The binder covered a largely helical surface of NAD(P)H-dependent oxidoreductase subunit E from Pseudomonadota, where methionine, leucine, valine and aromatic side chains form a hydrophobic patch bordered by charged residues. All structures and effects described here were computed, and none was measured.

Target sequence: MQTDQTPVAAPAVRPFDADAVRTRAEALKHLDGALMPILHDLQETYGYIDEAALPIIADVLNLTRAEVHGVVSFYHDFRRMPGGR

Starting design, a minibinder of 74 residues: SPSLFDRMLNEAKKAIREFMRSKGYEELTPAVKEEIKEDFVAFFKEKFGDPSEAAVKDFLSLLEMAFKEIKKEQ

The predicted pose of the binder on its target:
């Protein structure tokens, strides 16, 4: 009972490639505060950031996954800072 | 729709601008940047717990990117 599966898709975005993410993160890990440059590179290269990339980046940078998630999700909290909304 | 990276950067810029407005700072001088970094890192640590130095550096890197964007607008 196989229904129509896959729409033809939106080929503007490349599929997630864990090996490519690791390679790109390794190339940038020498930078101080490398998480943001790596995320920027992935966004520029692939047009999106798959959440599956985050544990790979954490491993490359020797951060815990919780630490990476904390930085990445913090933008929700800027509005709660004193002086904010 | 904005990507994760764009959301992170745009929200940081908004928070920095609001901080400057509330303090009456018109320019993002080195002294103002230091004050912002201290205040925002303190809030990050309060919210996140006891982050590693590496995690703090990554958070600071977000702020530095936001500073660059704001400076381009000045």
């Amino acid at each position: 009972m196989q229904t129509d599966q896959t729409p033809v898709a939106a080929p503007a975005v490349r599929p997630f490639d864990a090996d490519a993410v690791r390679t790109r993160a390794e190339a940038l890990k020498h930078l101080d505060g490398a998480l943001m440059p790596i995320l920027h590179d992935l966004q520029e290269t692939y047009g999106y950031i798959d959440e599956a990339a985050l544990p790979i980046i954490a491993d490359v940078l020797n951060l815990t996954r919780a630490e990476v998630h904390g930085v990445v999700s913090f933008y929700h909290d800027f509005r709660r800072m004193p002086g904010g909304r | 729709s904005p990507s994760l990276f764009d959301r992170m950067l745009n929200e940081a810029k908004k928070a920095i601008r609001e901080f400057m407005r509330s303090k009456g700072y018109e320019e993002l001088t080195p002294a103002v940047k230091e004050e912002i970094k201290e205040d925002f890192v303190a809030f990050f640590k309060e919210k996140f717990g006891d982050p590693s130095e590496a995690a703090v550096k990554d958070f600071l890197s977000l702020l530095e990117m936001a500073f660059k964007e704001i400076k381009k607008e000045q």

All three binder helices met this surface. The first lay across the target's Met36, Leu39, Val72 and Tyr75, the second covered Phe74 and Met81, and the third reached from Glu67 to Met36 and Pro37. Each variant made one substitution in the parent sequence, meaning the best design at that point, and was compared with it.

## Variant 1: A55E

The substitution was A55E, and the predicted hold on the target was much looser. In the binder's third helix, Ala55 had rested against the target's Glu67. With glutamate there, no reliable binding arrangement emerged. A longer, negative side chain probably both crowded and repelled its acidic neighbour.

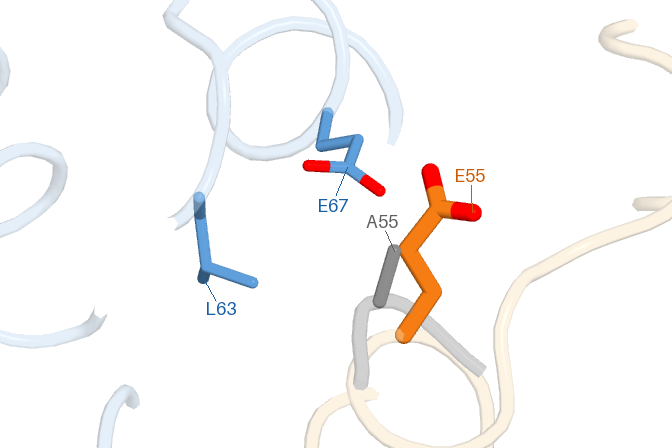
A55E near the target's Leu63 and Glu67, with the old side chain gray, the new one orange and target residues blue. In every panel, a dashed line is a polar contact in that particular model; the text follows the consensus of the predictions, so the two can differ.

## Variant 2: F59R

F59R was predicted to be a major setback. Phe59, in the binder's third helix, had nestled against the target's Phe74 and Phe78, and the arginine variant could not be placed with confidence. Burying a charge among those rings presumably cost too much, since charged groups must shed water to enter an interface.

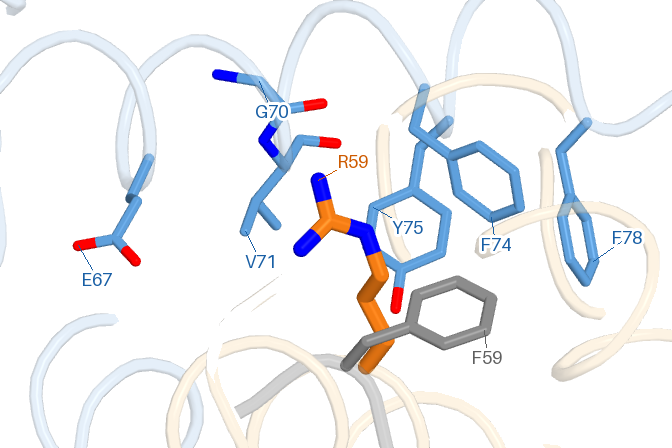
F59R among the target's Val71, Phe74, Tyr75 and Phe78.

## Variant 3: F44V

The F44V change seemed to hurt modelled binding badly. The binder's Phe44 had reached from the second helix to the target's Val71 and Phe74; with valine, the complex became uncertain. Valine is also hydrophobic, but it was probably too short to fill the space, and its branching suits helices poorly.

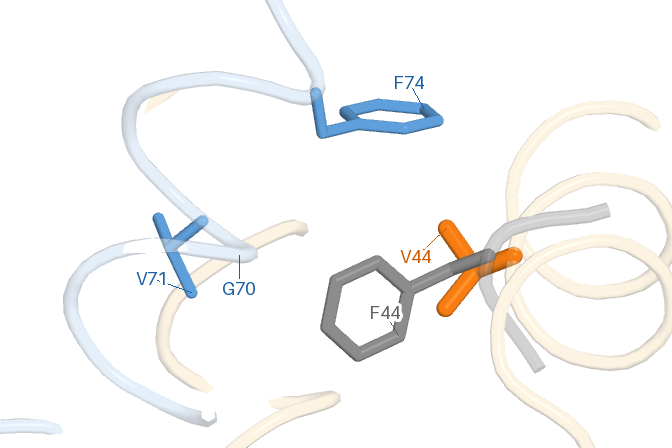
F44V opposite the target's Gly70, Val71 and Phe74.

## Variant 4: D58S

After D58S, the binder was predicted to hold on more tightly than the parent sequence. Asp58, in its third helix, had touched the target's Gly33 and Leu35 and hydrogen-bonded to the backbone of Ala34 and Leu35. Serine kept the packing without those bonds, and the binder's Lys47 lost its salt bridge to the target's Asp77. Removing a partly buried charge may have outweighed both losses. D58S was carried forward.

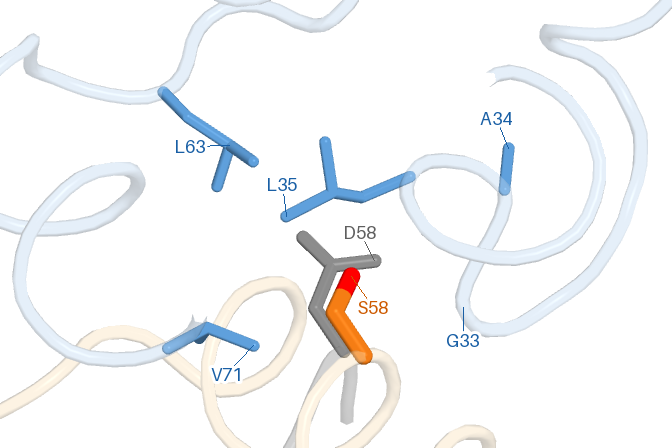
D58S beside the target's Gly33, Ala34 and Leu35.

## Variant 5: L62M

Once L62M was introduced, computed binding became far looser. At this third-helix position, methionine met the target's Met36 and Tyr75, just as leucine had in the parent sequence. Nearby, the binder's Phe5 parted from the target's Met36. The longer, more flexible side chain may have disturbed its neighbours, though the contacts hardly explained so large a drop.

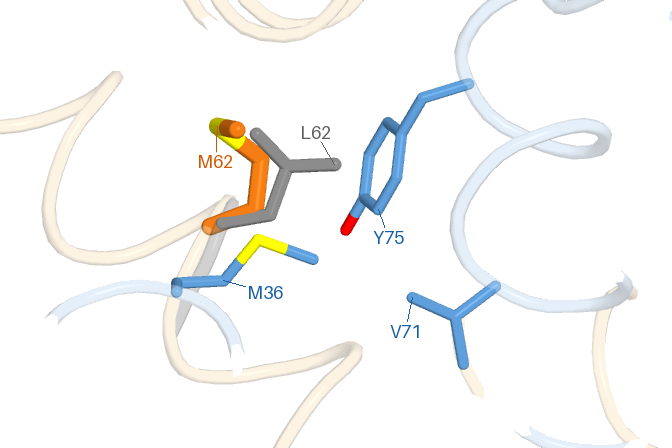
L62M with the target's Met36, Val71 and Tyr75.

## Variant 6: E18D

In the presence of E18D, predicted binding appeared diminished. Glu18, in the binder's first helix, had only grazed the target's Arg79, and aspartate stayed on the fringe of Arg79 and Gly84. Such faint contacts explained little; aspartate's weaker tendency to form a helix may have mattered more.

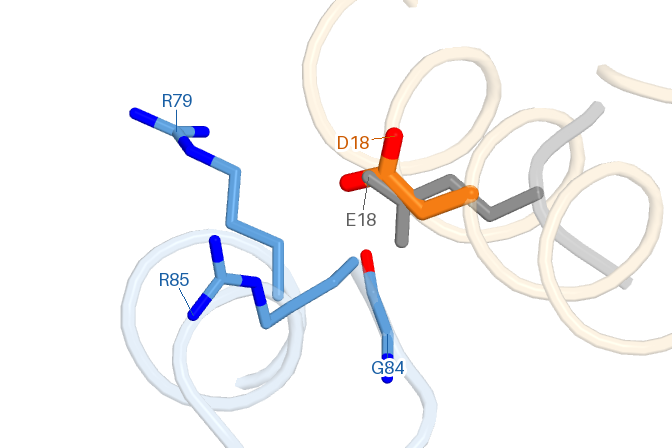
E18D near the target's Arg79, Gly84 and Arg85.

## Variant 7: A12L

The substitution was A12L, and its computed effect was a looser hold. Ala12, in the binder's first helix, had sat against the target's Tyr75, whereas leucine met Phe78. The binder's Ala15 also lost touch with that tyrosine, while its Arg7 and Met8 gained contact. The extra bulk probably forced the helix to sit differently.

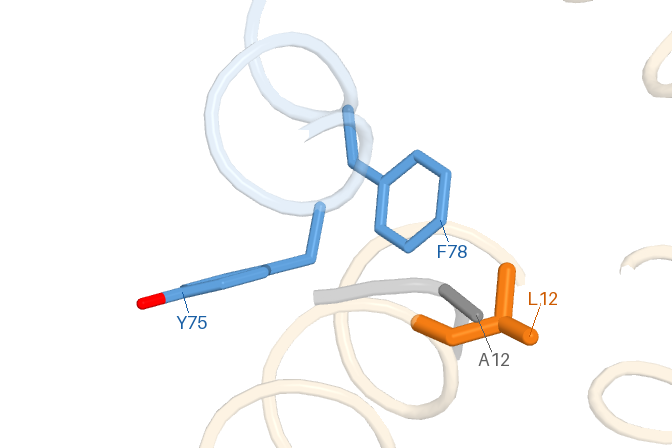
A12L beside the target's Tyr75 and Phe78.

## Variant 8: A54K

A54K was likely an improvement in predicted binding. Ala54, in the binder's third helix, had scarcely reached the target's Leu63. Lysine lay along that leucine and hydrogen-bonded to the backbone of the target's Leu61. Its hydrocarbon stem and polar tip seemed well matched to an edge offering both kinds of partner. A54K joined D58S in the parent sequence.

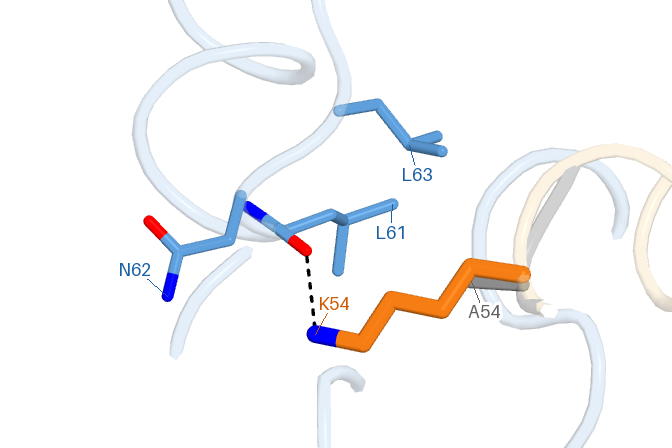
A54K alongside the target's Leu61, Asn62 and Leu63.

## Variant 9: S3G

The S3G change seemed to help modelled binding. Ser3, in the loop before the binder's first helix, had hydrogen-bonded to the target's Gln43. Glycine hardly touched that glutamine, but the backbone of the binder's Leu4 and Phe5 now bonded to it. Removing the side chain may have let the main chain approach more closely. The parent sequence became S3G/A54K/D58S.

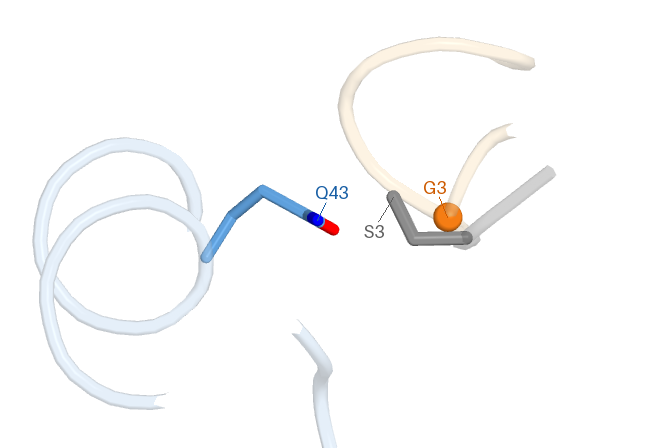
S3G next to the target's Gln43.

## Variant 10: F43K

After F43K, the binder was expected to hold on more loosely than the parent sequence. Phe43, in its second helix, had spread across the target's Phe74, Asp77, Met81 and Pro82. Lysine contacted Phe78 instead and formed no salt bridge with Asp77. A slender, charged chain apparently could not replace the broad ring.

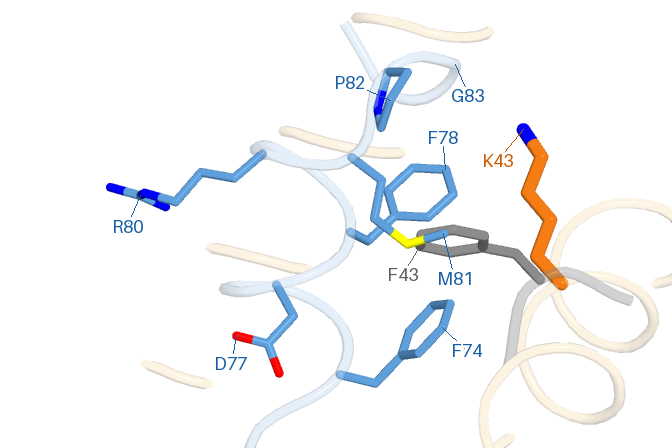
F43K amid the target's Phe74, Asp77, Phe78, Met81 and Pro82.

## Variant 11: F48N

With F48N in place, the modelled binder bound far more loosely. Its second-helix Phe48 had covered the target's Ala66, Glu67 and Gly70, whereas asparagine merely brushed Ala66. Alanine and glycine leave a shallow spot on a helix, which a flat ring probably filled much better than a small amide.

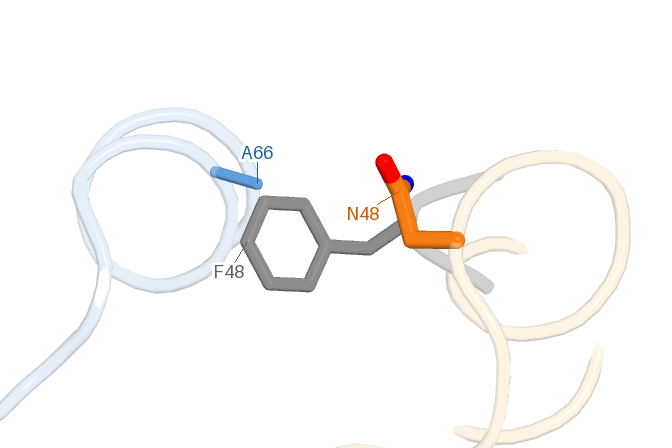
F48N near the target's Ala66, with the old binder superimposed on the new pose.

## Variant 12: R7Q

In the presence of R7Q, computed binding appeared essentially unaffected. Glutamine, like Arg7 before it, reached from the binder's first helix to lie against the target's Tyr75 and hydrogen-bond with it. The positive charge therefore seemed dispensable. With no clear gain, the parent sequence kept arginine.

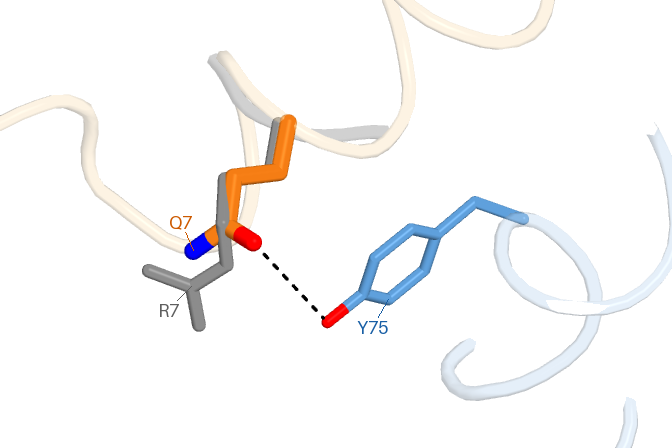
R7Q against the target's Tyr75.

## Variant 13: F44Y

The substitution was F44Y, and the predicted grip was much weaker. Tyrosine retained phenylalanine's contacts with the target's Val71 and Phe74, but the binder's Leu4 and Arg7 lost interactions with the target's Tyr75. The added hydroxyl may have been buried without a partner. Together with F44V, this suggested a site that needed a large and wholly nonpolar side chain.

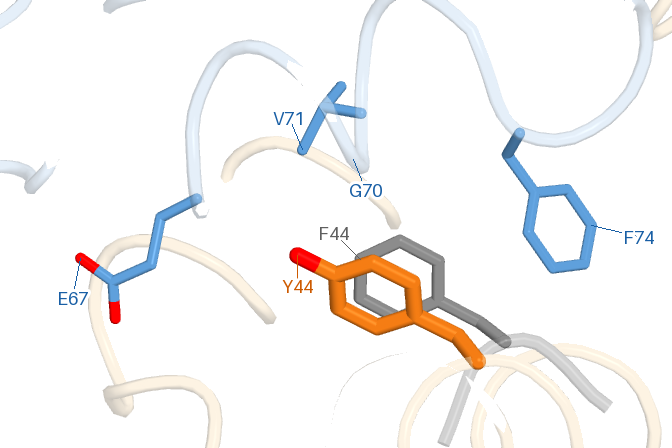
F44Y facing the target's Glu67, Gly70, Val71 and Phe74.

## Variant 14: K57G

K57G was computed to be a severe setback. Lys57, in the binder's third helix, had formed a salt bridge with the target's Asp32; glycine only skimmed the neighbouring Gly33. Glycine also destabilizes helices, so the lost charge pair and a floppier backbone could both have contributed.

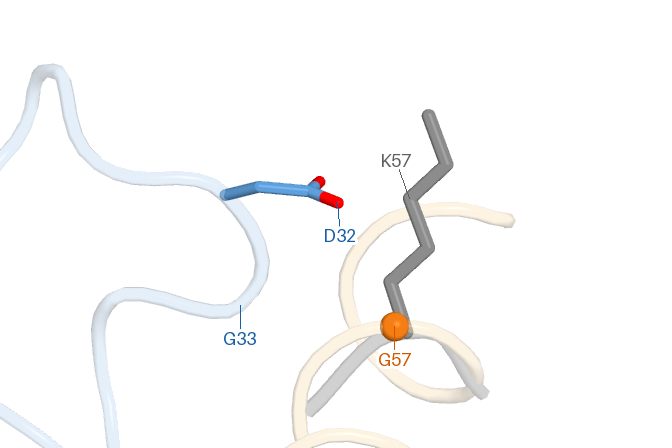
K57G beside the target's Asp32 and Gly33.

## Variant 15: R21E

The R21E change seemed to hurt predicted binding. Neither arginine nor glutamate made a lasting contact with the target from this position in the binder's first helix, so direct contacts gave no explanation. The charge reversal may have altered interactions within the binder.

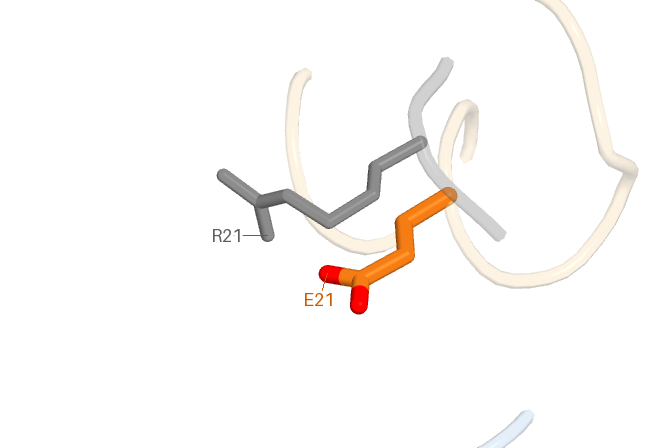
R21E on the binder, with no target residue near enough to show.

## Variant 16: M65E

After M65E, the modelled binder held on much more loosely than the parent sequence. Its third-helix Met65 had leaned on the target's Met36 and Pro37. Glutamate kept Met36, lost Pro37 and hydrogen-bonded to the target's His40, while the whole binder shifted. The new polar bond apparently could not compensate for the disrupted hydrophobic fit.

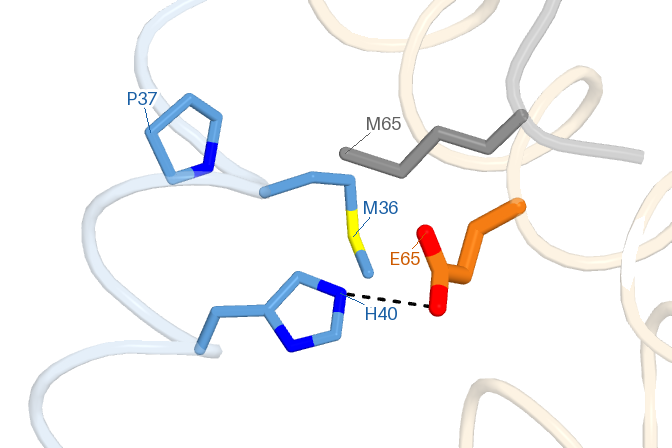
M65E with the target's Met36, Pro37 and His40.

## Variant 17: F19L

Once F19L was made, the binder was predicted to bind more loosely. Phe19, in its first helix, had no persistent contact with the target, and neither did leucine. The cause was unclear, though the ring may have helped to brace the binder's own helices.

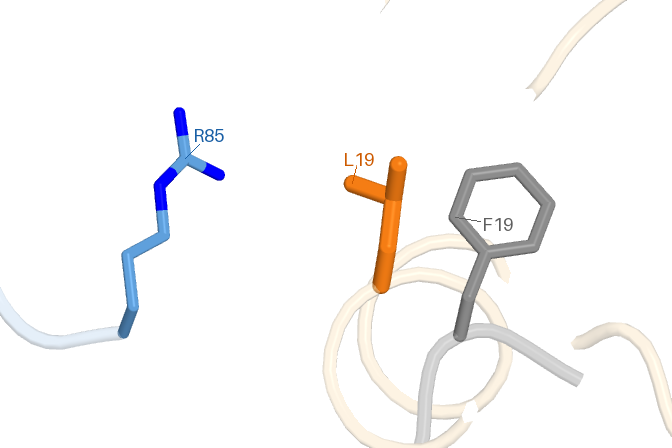
F19L with the target's Arg85 in view.

## Variant 18: S52D

In the presence of S52D, computed binding appeared sharply diminished. Ser52, in the loop before the binder's third helix, had hydrogen-bonded to the target's Glu67 through both backbone and side chain. Aspartate kept the backbone bond and touched the target's Leu63, but lacked serine's donor hydroxyl. As with A55E, repulsion from Glu67 was a plausible cause.

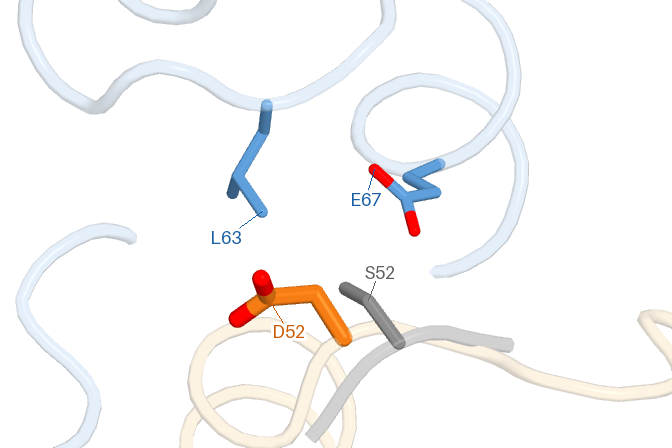
S52D near the target's Leu63 and Glu67.

## The resulting design

The best design was S3G/A54K/D58S, predicted to bind far better than the starting design, with a confidently modelled interface.

Final sequence: SPGLFDRMLNEAKKAIREFMRSKGYEELTPAVKEEIKEDFVAFFKEKFGDPSEKAVKSFLSLLEMAFKEIKKEQ

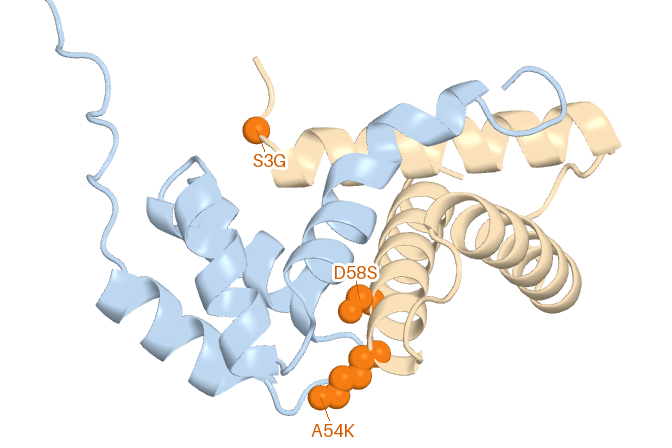
The whole final complex, with the target pale blue, the binder pale orange and the S3G/A54K/D58S substitutions as orange spheres.

The predictions favored keeping the binder's hydrophobic centre intact. That meant phenylalanines at positions 43, 44 and 59 around the target's Phe74, and another at 48 over the target's Gly70. The binder's Leu62 and Met65 suited the target's Met36, which the binder's untested Phe5 and Met8 also covered, and position 12 did better with alanine than with leucine.

Around that centre, the predictions favored a binder with glycine at 3 near the target's Gln43, serine at 52 donating a hydrogen bond to Glu67, lysine at 54 reaching Leu61 and Leu63, lysine at 57 paired with Asp32, and a small, neutral serine at 58 beside Leu35. Either arginine or glutamine served at 7. They argued against acidic side chains near the target's Glu67, against charged or polar groups in the hydrophobic patch, and against assuming that a conservative or remote substitution would be harmless.